# Reshaping an antibody against a Brussels sprout VOC domain

The surface covered by this antibody was a patch of strands and loops, edged by a helix, where charged side chains lay beside tyrosines and small polar residues. It belonged to the VOC domain of a putative lactoylglutathione lyase from Brassica oleracea var. gemmifera.

The target had this sequence: RFLHVVYRVGDLDRTIQFYTECFGMKVLRKRDVPEEKYSNAFLGFGPETSNFVVELTYNYGVSSYDIGTGFGHFAISTQDVSKMVEAVRAKGGNVTREPGPVKGGGSVIAFVKDPDGYTFELIQR

The starting antibody Fv was this: VH: QVQLVQSGAEVKKPGASVKVSCKASGYTFTNHLINWMRQAPGQGLEWMGWIFPKKGIAKYADKFQGRVTFTLDTSISTAYMELSRLRSDDTAVYYCAREDEGKGRYFDYWGQGTLVTVSS VL: DVVMTQSPLSLPVTLGQPASISCRSSQSIVNRYGNTYLHWYLQKPGQSPQLLIYKVSNRASGVPDRFSGSGSGTDFTLKISRVEAEDVGVYYCMQEYKATSTFGQGTKLEIK

Backbone model:
């Protein structure tokens, strides 16, 4: 099984707040590693021992990153995509596709960006 | 324009302490580490450590551990270096420098230097 | 701690001639991500140091292309293809490894 994905953020507390309040993630652990000039945090929806988690890295003094054109998106399941989109909007997040069914009448989805510009597909299930 | 302006020259006796200020302008103070260096007359540069304003965390070179303290006043975008139990061989020009915001970990802007003279 | 050793410590050069400064670390300074934080500074007489080269080979903004840096692992070189009068000063290499920085002793470049 996949254990985690690692990506870099410009402000660790900002992203933690966004993921916990908008996506319902929990902070599983945090650490500060001054001898390497970074901090990280592990967030997810369940215990790290049995669930996939995100590992956020904040490098000291780096406030933004160029994500480039090669990254697509993460996907998160939710029982109510519209509600999650409203939480994102209330936190000043960028909604790039409003909730609605995929072409052909499939699942209700939306697309949002987190504060660093990482794209999340929200899928109603 | 980024600028680091340091406090003026100081003359101290052995055993005293000195506190040098470094006022930053032209950038977001909390986004950059501030490094401190010194240079004794006719000698090379010596790194003393850094402080990161966003987290309030400091690291000190081993040689200065226990004698140097870095502090901040973020309300006025100012970093301080305090060196205690001064000796004559602490006579030097002390510099603050801003560390690059990106991935380079180099010092892109330096203060003008502060001469500290320690003499009996 | 990583010790940085420069050579030569004194470098008299004729105007228009090339100059080369060596910097050697006491251990590899390549971090676990493959980055080498090795930088060169010039301190002109009576001035604060200024950045010339960062991360081994990248010229800082405004630095003439007659300056170049190279090296890997433990051995690094700063080259000036044609020395000009404005190049007089003391050149320092500096490294950062595990959040700790050290300078070389400095190389005083003079026009002879």
């Amino acid at each position: 099984r996949f254990l985690h994905v690692v990506y870099r953020v410009g402000d660790l507390d900002r992203t933690i707040q966004f993921y916990t309040e908008c996506f319902g993630m929990k902070v599983l652990r945090k650490r500060d590693v001054p001898e390497e000039k970074y901090s990280n945090a592990f967030l997810g929806f369940g215990p790290e021992t049995s669930n996939f988690v995100v590992e956020l890295t904040y490098n000291y003094g780096v406030s933004s990153y160029d994500i480039g054109t090669g990254f697509g998106h993460f996907a998160i399941s939710t029982q109510d995509v519209s509600k999650m989109v409203e939480a994102v909007r209330a936190k000043g997040g960028n909604v790039t596709r409003e909730p609605g069914p995929v072409k052909g009448g499939g699942s209700v989805i939306a697309f949002v960006k987190d504060p660093d510009g990482y794209t999340f597909e929200l899928i109603q299930r | 324009q980024v600028q680091l302006v340091q406090s003026g020259a100081e003359v101290k006796k052995p055993g005293a302490s000195v506190k040098v200020s470094c006022k930053a302008s032209g950038y977001t103070f909390t986004n950059h580490l501030i490094n401190w260096m010194r240079q004794a007359p006719g000698q090379g540069l010596e790194w003393m450590g850094w402080i990161f304003p966003k987290k309030g965390i400091a690291k000190y070179a081993d040689k200065f551990q226990g004698r140097v303290t870095f502090t901040l006043d973020t309300s006025i975008s100012t970093a301080y270096m305090e060196l205690s139990r001064l000796r004559s061989d602490d006579t030097a020009v002390y510099y603050c420098a801003r560390e690059d915001e990106g991935k380079g970990r180099y010092f892109d802007y330096w203060g003008q230097g502060t001469l500290v003279t320690v003499s009996s | 701690d990583v010790v940085m050793t420069q050579s030569p410590l004194s470098l008299p050069v004729t105007l228009g001639q090339p100059a080369s400064i060596s910097c050697r670390s006491s251990q590899s300074i390549v971090n676990r991500y493959g980055n080498t934080y090795l930088h060169w500074y010039l301190q002109k007489p009576g001035q604060s140091p200024q950045l010339l080269i960062y991360k081994v080979s990248n010229r800082a903004s405004g630095v003439p292309d007659r300056f170049s840096g190279s090296g890997s692992g433990t051995d690094f070189t700063l080259k000036i293809s044609r020395v000009e009068a404005e190049d007089v000063g003391v050149y320092y290499c500096m490294q950062e490894y595990k959040a700790t920085s050290t300078f070389g002793q400095g190389t005083k470049l003079e026009i002879k």

Nothing here was measured in an experiment; all structures and binding effects were computational predictions. Antibody residues carry HC or LC for the heavy or light chain, and residues without either belong to the target. Numbering runs sequentially along each chain and follows no antibody scheme.

## Variant 1

We began with HC Asn31→Gln in CDR-H1, where the asparagine only grazed target Gly61 and Ser63. The substitution was predicted to be advantageous, giving a new best design so far. Glutamine offered the same amide on a longer arm, but its contacts were just as faint and did not explain the gain.

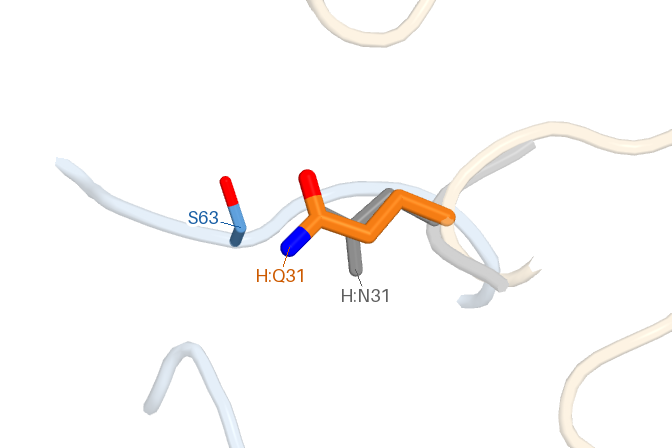
HC Asn31→Gln near target Ser63, with the old side chain gray, the new one orange and the target blue. The close-ups each come from a single predicted structure, whose polar contacts are dashed; a bond that most other predictions lack is treated as absent in the text.

## Variant 2

Next, HC Gln31→Asn came with HC Lys55→Arg in CDR-H2, and HC Glu101→Ala and HC Gly102→Arg in CDR-H3. The glutamine had brushed Gly61 and Ser63, the lysine had rested on Tyr60, and the glutamate had hydrogen-bonded to Ser63. The glycine had no regular partner.

This variant was predicted to bind more tightly, and all four substitutions were carried forward. HC Arg55 hydrogen-bonded to Ser39, HC Ala101 settled against Gly61, and HC Arg102 stayed free. Elsewhere, LC Glu96 gained a salt bridge to Lys37, and HC Arg105 moved its hydrogen bond from the backbone of Glu36 to that of Tyr60. A small alanine may have suited the close approach to Gly61, though its effect was not isolated.

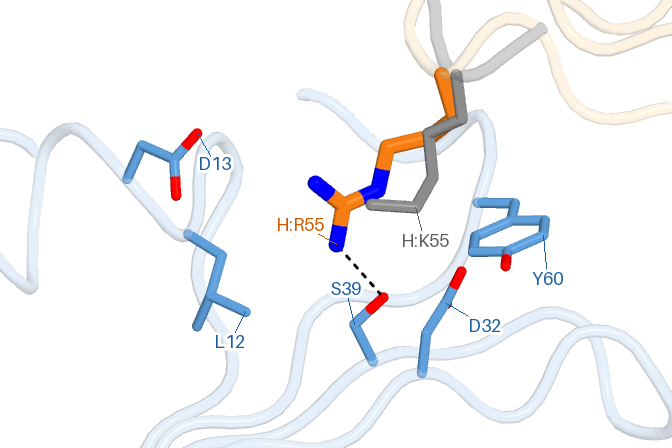
HC Lys55→Arg with target Asp13, Asp32, Ser39 and Tyr60.

## Variant 3

HC Lys54→Leu, HC Arg55→Leu, HC Ala101→Glu and HC Arg105→Tyr came together. In order, the old residues had paired with Asp11, bonded to Ser39, touched Gly61, and engaged both Lys37 and the Tyr60 backbone.

The combination was predicted to be severely damaging and was dropped. The antibody could no longer be placed reliably, so there were no trustworthy contacts to explain why.

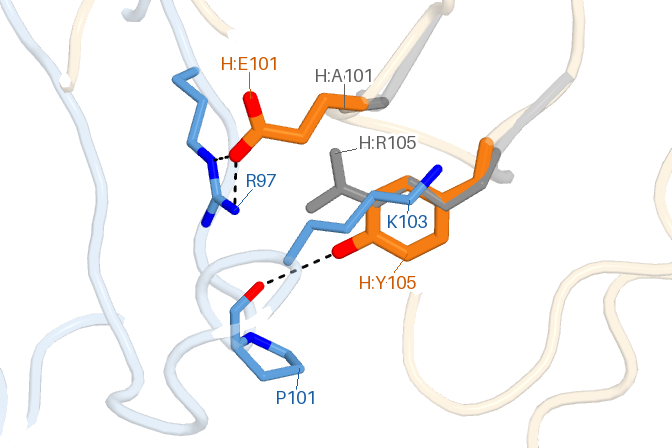
HC Arg105→Tyr and HC Ala101→Glu near target Arg97, Pro101 and Lys103, with the earlier binder overlaid.

## Variant 4

In CDR-L3, LC Lys98→Leu replaced a residue that only skimmed Glu35 and Glu36. It was predicted to be tolerated, with no clear gain, and was not kept. Leucine lay against Glu36, and LC Arg32 gained a hydrogen bond to Tyr38. The lysine's charge apparently mattered little, despite its acidic neighbors.

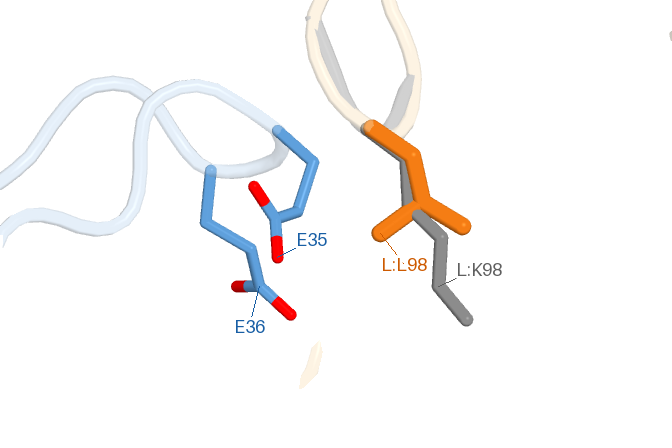
LC Lys98→Leu beside target Glu35 and Glu36.

## Variant 5

This variant combined HC Phe52→Met, HC Lys54→Leu, HC Lys103→Asn and LC Tyr33→Asp. In CDR-H2, the phenylalanine had covered Tyr58, Tyr60 and Gly61, and HC Lys54 had formed a salt bridge with Asp11. The other two, in CDR-H3 and CDR-L1, had no lasting contacts.

The set was predicted to strengthen binding and became the best design so far. HC Met52 kept both tyrosines, HC Leu54 lay against Asp11 and Tyr58, and the other two remained unengaged. HC Arg55 exchanged its Ser39 bond for a salt bridge to Asp13, while nearing the positive Lys30, and HC Asn31 closed on Ser63. CDR-H2 may have seated more comfortably, but no single substitution could take the credit.

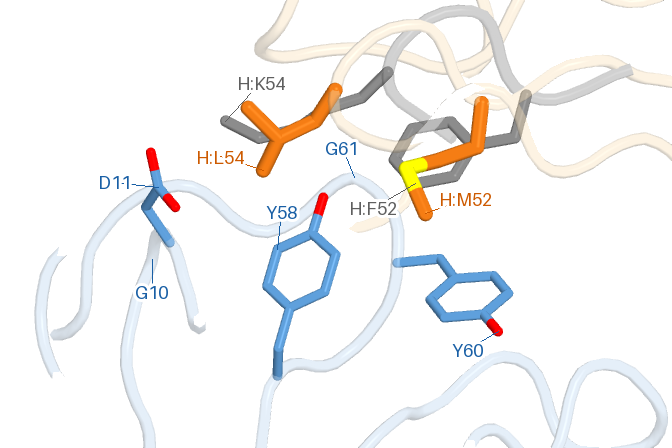
HC Phe52→Met and HC Lys54→Leu with target Asp11, Tyr58, Tyr60 and Gly61.

## Variant 6

Then came HC Met52→Phe, HC Ala58→Thr, HC Arg102→Lys and LC Ala99→Gly. The methionine had touched Tyr58 and Tyr60, HC Ala58 nothing consistently, and LC Ala99 both Glu35 and Lys37. The arginine by now hydrogen-bonded to the side chain and backbone of Ser64.

The result was expected to be a much weaker binder and was discarded. Phenylalanine added Gly61, threonine stayed free, and glycine made a backbone hydrogen bond with Glu35. Lysine only grazed Val62 and Ser64, and HC Arg55 lost Asp13. Losing these polar links or the light-chain alanine's packing could have contributed.

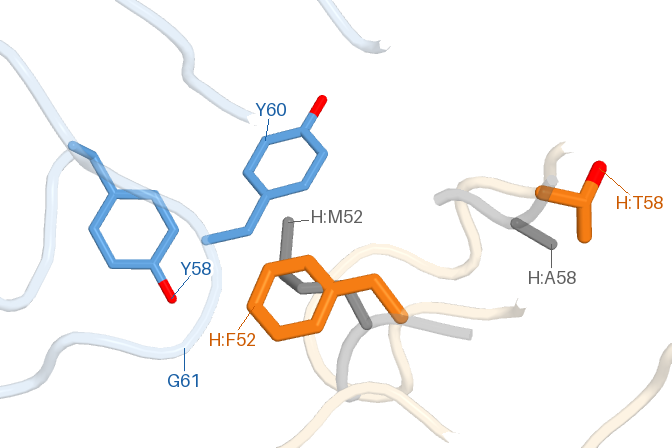
HC Met52→Phe and HC Ala58→Thr with target Tyr58, Tyr60 and Gly61.

## Variant 7

HC Thr30→Lys altered a CDR-H1 residue with no stable hold on the target. By the score, the variant was about level, and threonine stayed. Lysine found no partner either, which probably explained the indifference.

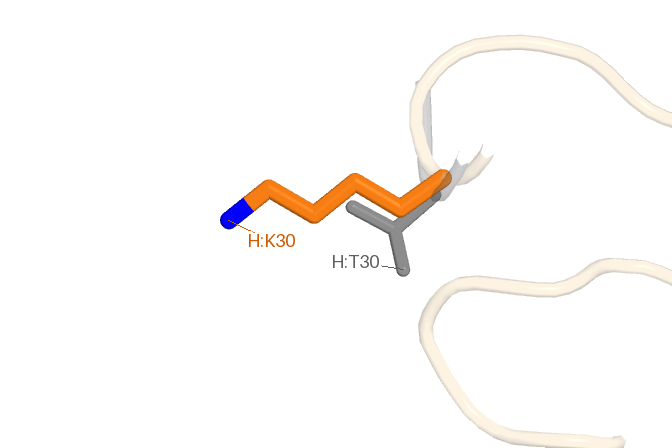
HC Thr30→Lys, with no target residue near enough to draw.

## Variant 8

HC Met52→Phe, HC Arg55→Lys, HC Ala101→Glu and HC Arg102→Gly restored four starting residues. Methionine had covered the two tyrosines, and HC Arg55 had bridged Asp13 and Asp32 while touching Tyr58. Alanine had met Gly61, and HC Arg102 had held Ser64.

The reversal was predicted to weaken binding and was rejected. Phenylalanine again reached Gly61, but lysine merely leaned on Tyr60, and glutamate and glycine scarcely reached the loop around Val62. A looser CDR-H3 grip was one plausible cause.

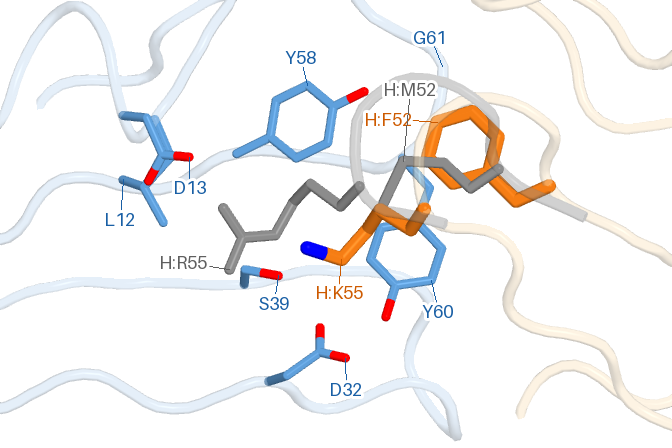
HC Arg55→Lys and HC Met52→Phe with target Asp13, Asp32, Tyr58 and Tyr60.

## Variant 9

HC Leu54→Gly removed the side chain lying against Asp11 and Tyr58. Predicted binding was essentially unchanged, and leucine was retained. Glycine made no persistent contact and HC Met52 lost Tyr58, while HC Leu33 gained Lys37. The missing packing seemed either minor or easily compensated.

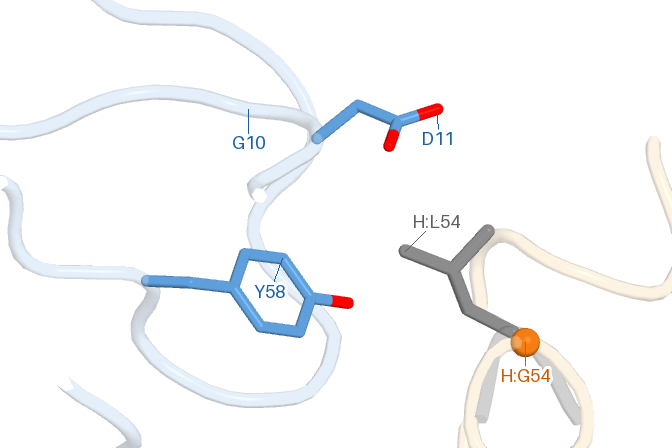
HC Leu54→Gly beside target Gly10, Asp11 and Tyr58.

## Variant 10

Both chains changed with HC Leu33→Met, HC Arg102→His, LC Arg32→Tyr and LC Lys98→Arg. The CDR-H1 leucine had pressed on Tyr60, and HC Arg102 had bonded to Ser64. LC Arg32 had rested on Glu36, and the lysine had brushed Glu35 and Glu36.

This variant was far inferior by the score and was set aside. Methionine touched Tyr60 and Gly61, tyrosine touched Glu36 and Tyr38, and LC Arg98 formed a salt bridge with Glu36. However, histidine only grazed Val62, and HC Arg55 lost Asp32. The lost Ser64 bonds or an altered fit at Tyr60 may have outweighed the additions.

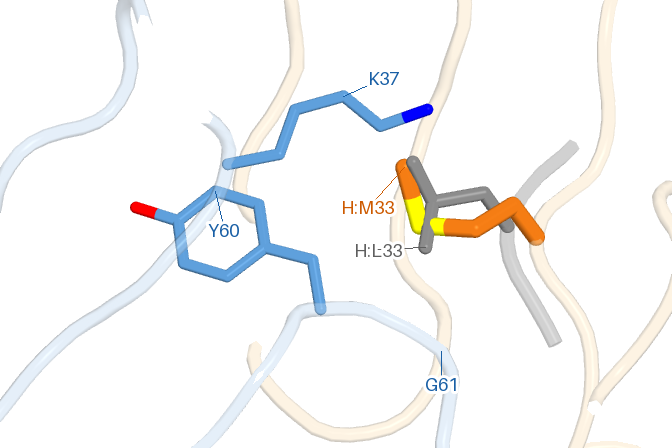
HC Leu33→Met with target Lys37, Tyr60 and Gly61.

## Variant 11

Here the substitutions were HC Trp50→Asp, HC Leu54→His, HC Ala101→Leu and LC Ala99→Asp. The CDR-H2 tryptophan had spanned Lys37 and Tyr60, and the leucine Asp11 and Tyr58. HC Ala101 had touched Gly61, and LC Ala99 both Glu35 and Lys37.

They were predicted to weaken binding greatly and were not adopted. No dependable binding arrangement emerged. Removing a broad aromatic surface and placing an acid beside Glu35 were both reasonable suspects.

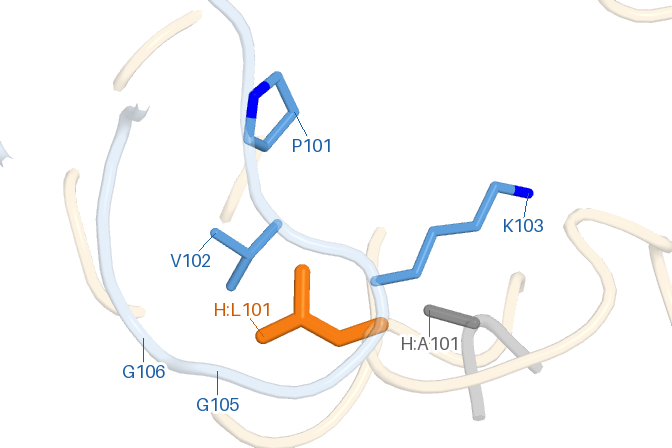
HC Ala101→Leu near target Pro101, Val102 and Lys103, with the earlier binder overlaid.

## Variant 12

CDR-H3 received HC Glu99→Phe, HC Ala101→Glu, HC Arg102→Lys and HC Arg105→Glu. The glutamate had formed a salt bridge with Lys37, against which HC Arg105 also lay. The middle two had contacted Gly61 and Ser64, respectively.

A far weaker binder was expected, so nothing was kept. Its position on the target was uncertain, but dismantling the surroundings of Lys37 offered a possible reason.

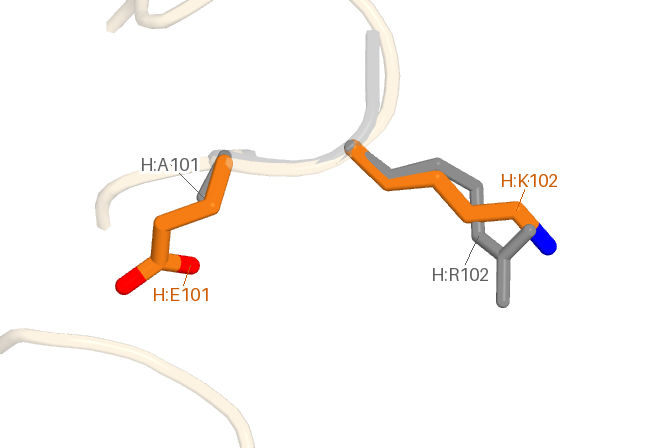
HC Ala101→Glu and HC Arg102→Lys, with the earlier binder overlaid and no target residue within drawing range.

## Variant 13

HC Leu33→Phe accompanied HC Leu54→Lys, HC Arg55→Lys and HC Arg102→Lys. The first leucine had touched Tyr60, and the second Asp11 and Tyr58. HC Arg55 had engaged Asp13, Asp32 and Tyr58, and HC Arg102 had held Ser64.

The variant was predicted to bind more weakly and went no further. The lysines found polar partners, including Asp11, Asp32 and Ser64, respectively. Phenylalanine spread across Lys37, Tyr60 and Gly61, while HC Trp50 and HC Met52 both lost Tyr60. The larger ring may have crowded its neighbors off that tyrosine.

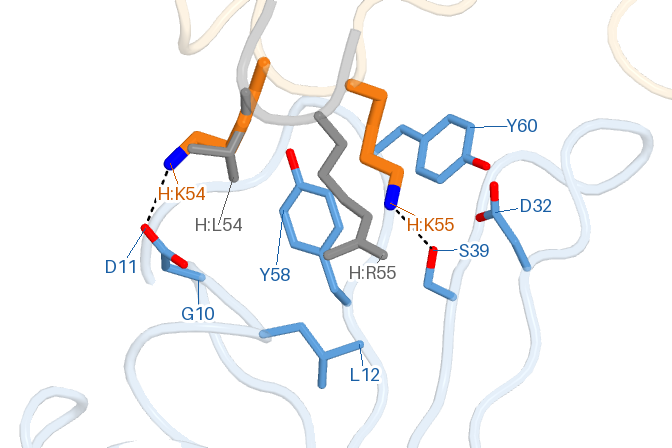
HC Arg55→Lys and HC Leu54→Lys with target Asp11, Asp32, Ser39, Tyr58 and Tyr60.

## Variant 14

The next set was HC Leu33→Ile, HC Ile57→Trp, HC Ala101→Tyr and HC Arg105→Glu. Leucine and isoleucine had shared Tyr60, with the latter also touching Asp32. Alanine had met Gly61, and arginine Lys37.

It was predicted to be highly damaging and was abandoned. With no credible placement, the cause remained open, although two bulky rings and a charge reversal could easily have spoiled the fit.

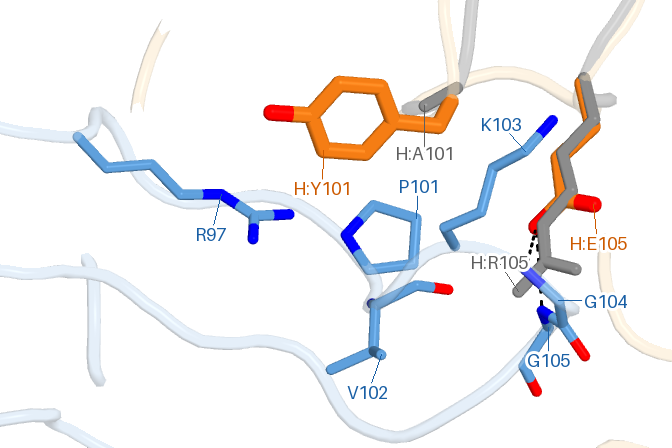
HC Arg105→Glu and HC Ala101→Tyr near target Arg97, Pro101 and Lys103, with the earlier binder overlaid.

## Variant 15

On its own, HC Arg55→Leu replaced the residue that bridged Asp13 and Asp32, touched Tyr58 and sat near Lys30. The substitution was predicted to be tolerated, though without benefit, and arginine remained. Leucine kept only Tyr58. Perhaps the salt bridges had been offset by repulsion from Lys30 and the cost of stripping water from the charges.

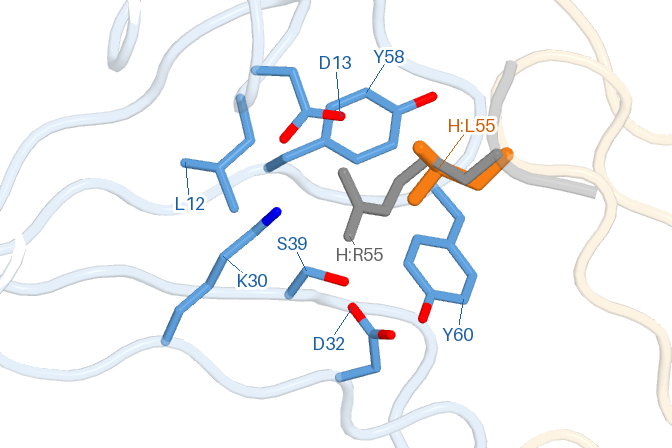
HC Arg55→Leu among target Asp13, Lys30, Asp32 and Tyr58.

## Variant 16

HC Leu33→Thr changed only the CDR-H1 residue resting on Tyr60. The variant was predicted to bind far more weakly, and leucine stayed. No reliable complex was obtained. Threonine is shorter, polar and branched near the backbone, so it probably could not supply leucine's hydrophobic fit against the ring.

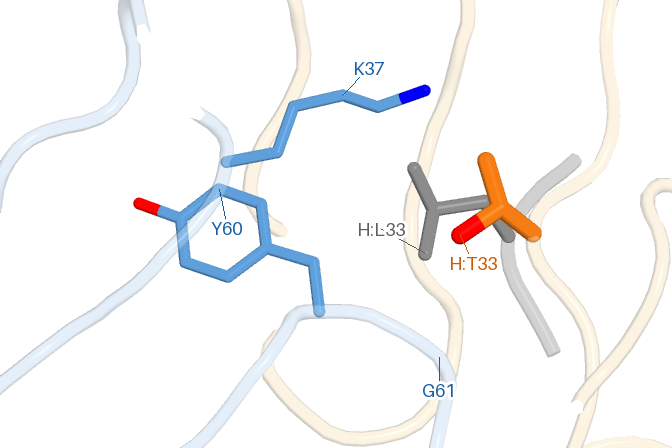
HC Leu33→Thr with target Lys37, Tyr60 and Gly61.

## Variant 17

HC Leu54→Lys put a charge where leucine had touched Asp11 and Tyr58. The predicted effect was neutral, and the substitution was not retained. Lysine formed a salt bridge with Asp11 but gave up Tyr58, again suggesting a permissive position.

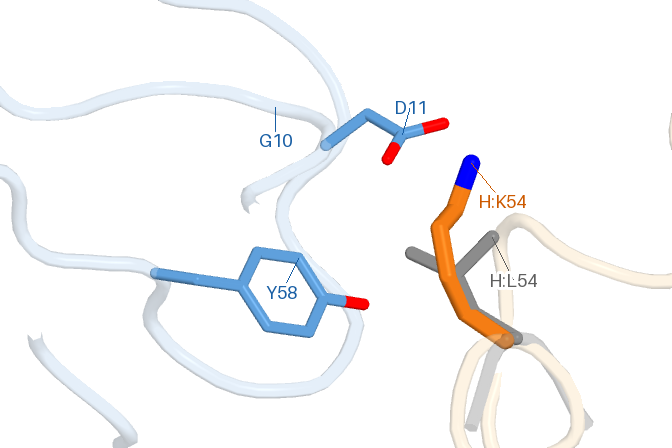
HC Leu54→Lys beside target Gly10, Asp11 and Tyr58.

## Variant 18

HC Met52→Phe, HC Leu54→Lys, HC Arg102→Lys and HC Asn103→Lys were made together. Methionine had touched both tyrosines, leucine Asp11 and Tyr58, and arginine Ser64, while asparagine had no regular partner.

The variant was about equal by the score, leaving the best design so far in place. Phenylalanine added Gly61, HC Lys54 paired with Asp11, HC Lys102 preserved the Ser64 bonds, and HC Lys103 stayed free. Since variant 6 shared two of these substitutions, suspicion there shifted toward HC Ala58→Thr and LC Ala99→Gly. Three substitutions from variant 5 were also undone without clear cost, leaving the source of that gain unresolved.

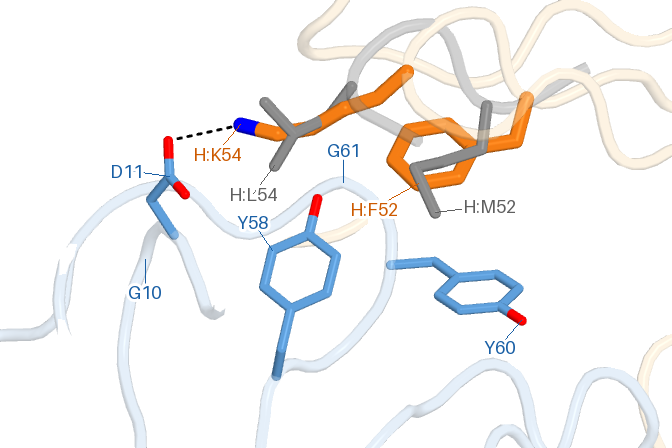
HC Met52→Phe and HC Leu54→Lys with target Asp11, Tyr58, Tyr60 and Gly61.

## What the target wanted from a binder

The overall best was variant 5, which had a confidently modelled interface and was far superior to the start by the score. It carried HC Phe52→Met, HC Lys54→Leu, HC Lys55→Arg, HC Glu101→Ala, HC Gly102→Arg, HC Lys103→Asn and LC Tyr33→Asp.

Its sequence was: VH: QVQLVQSGAEVKKPGASVKVSCKASGYTFTNHLINWMRQAPGQGLEWMGWIMPLRGIAKYADKFQGRVTFTLDTSISTAYMELSRLRSDDTAVYYCAREDARNGRYFDYWGQGTLVTVSS VL: DVVMTQSPLSLPVTLGQPASISCRSSQSIVNRDGNTYLHWYLQKPGQSPQLLIYKVSNRASGVPDRFSGSGSGTDFTLKISRVEAEDVGVYYCMQEYKATSTFGQGTKLEIK

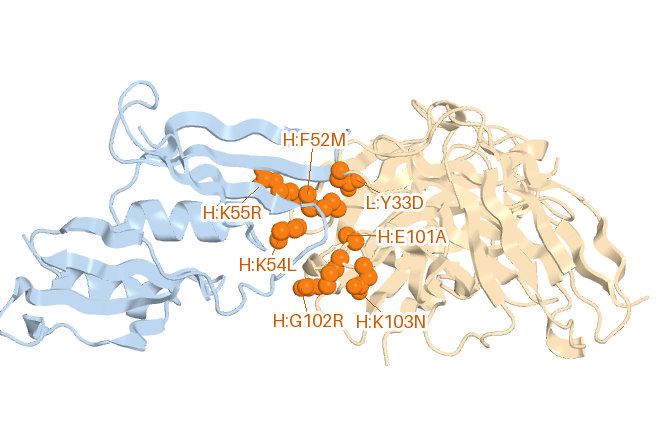
The whole final complex, with the target pale blue, the binder pale orange and side chains that differ from the start as orange spheres.

The predictions favored hydrophobic packing around target Tyr60, supplied by HC Leu33, HC Trp50, HC Ile57 and methionine or phenylalanine at HC 52. The clearest evidence concerned HC Leu33: every variant replacing it fared worse, and threonine alone caused a large predicted loss.

They also favored enclosing target Lys37 with the acids HC Glu99 and LC Glu96, backed by packing from HC Trp50, HC Arg105 and LC Ala99. Along the neighboring loop, they favored a small residue at HC 101 against Gly61 and a long hydrogen-bond donor at HC 102 reaching Ser64. These preferences came from grouped substitutions and were less certain.

HC 30, HC 54, HC 55 and LC 98 tolerated the single substitutions tried, and salt bridges to Asp11, Asp13 and Asp32 brought little predicted advantage by themselves. What the predictions discouraged was a polar or bulkier residue at HC 33, a large or acidic one at HC 101, and combinations that stripped away the side chains surrounding target Lys37 and Tyr60.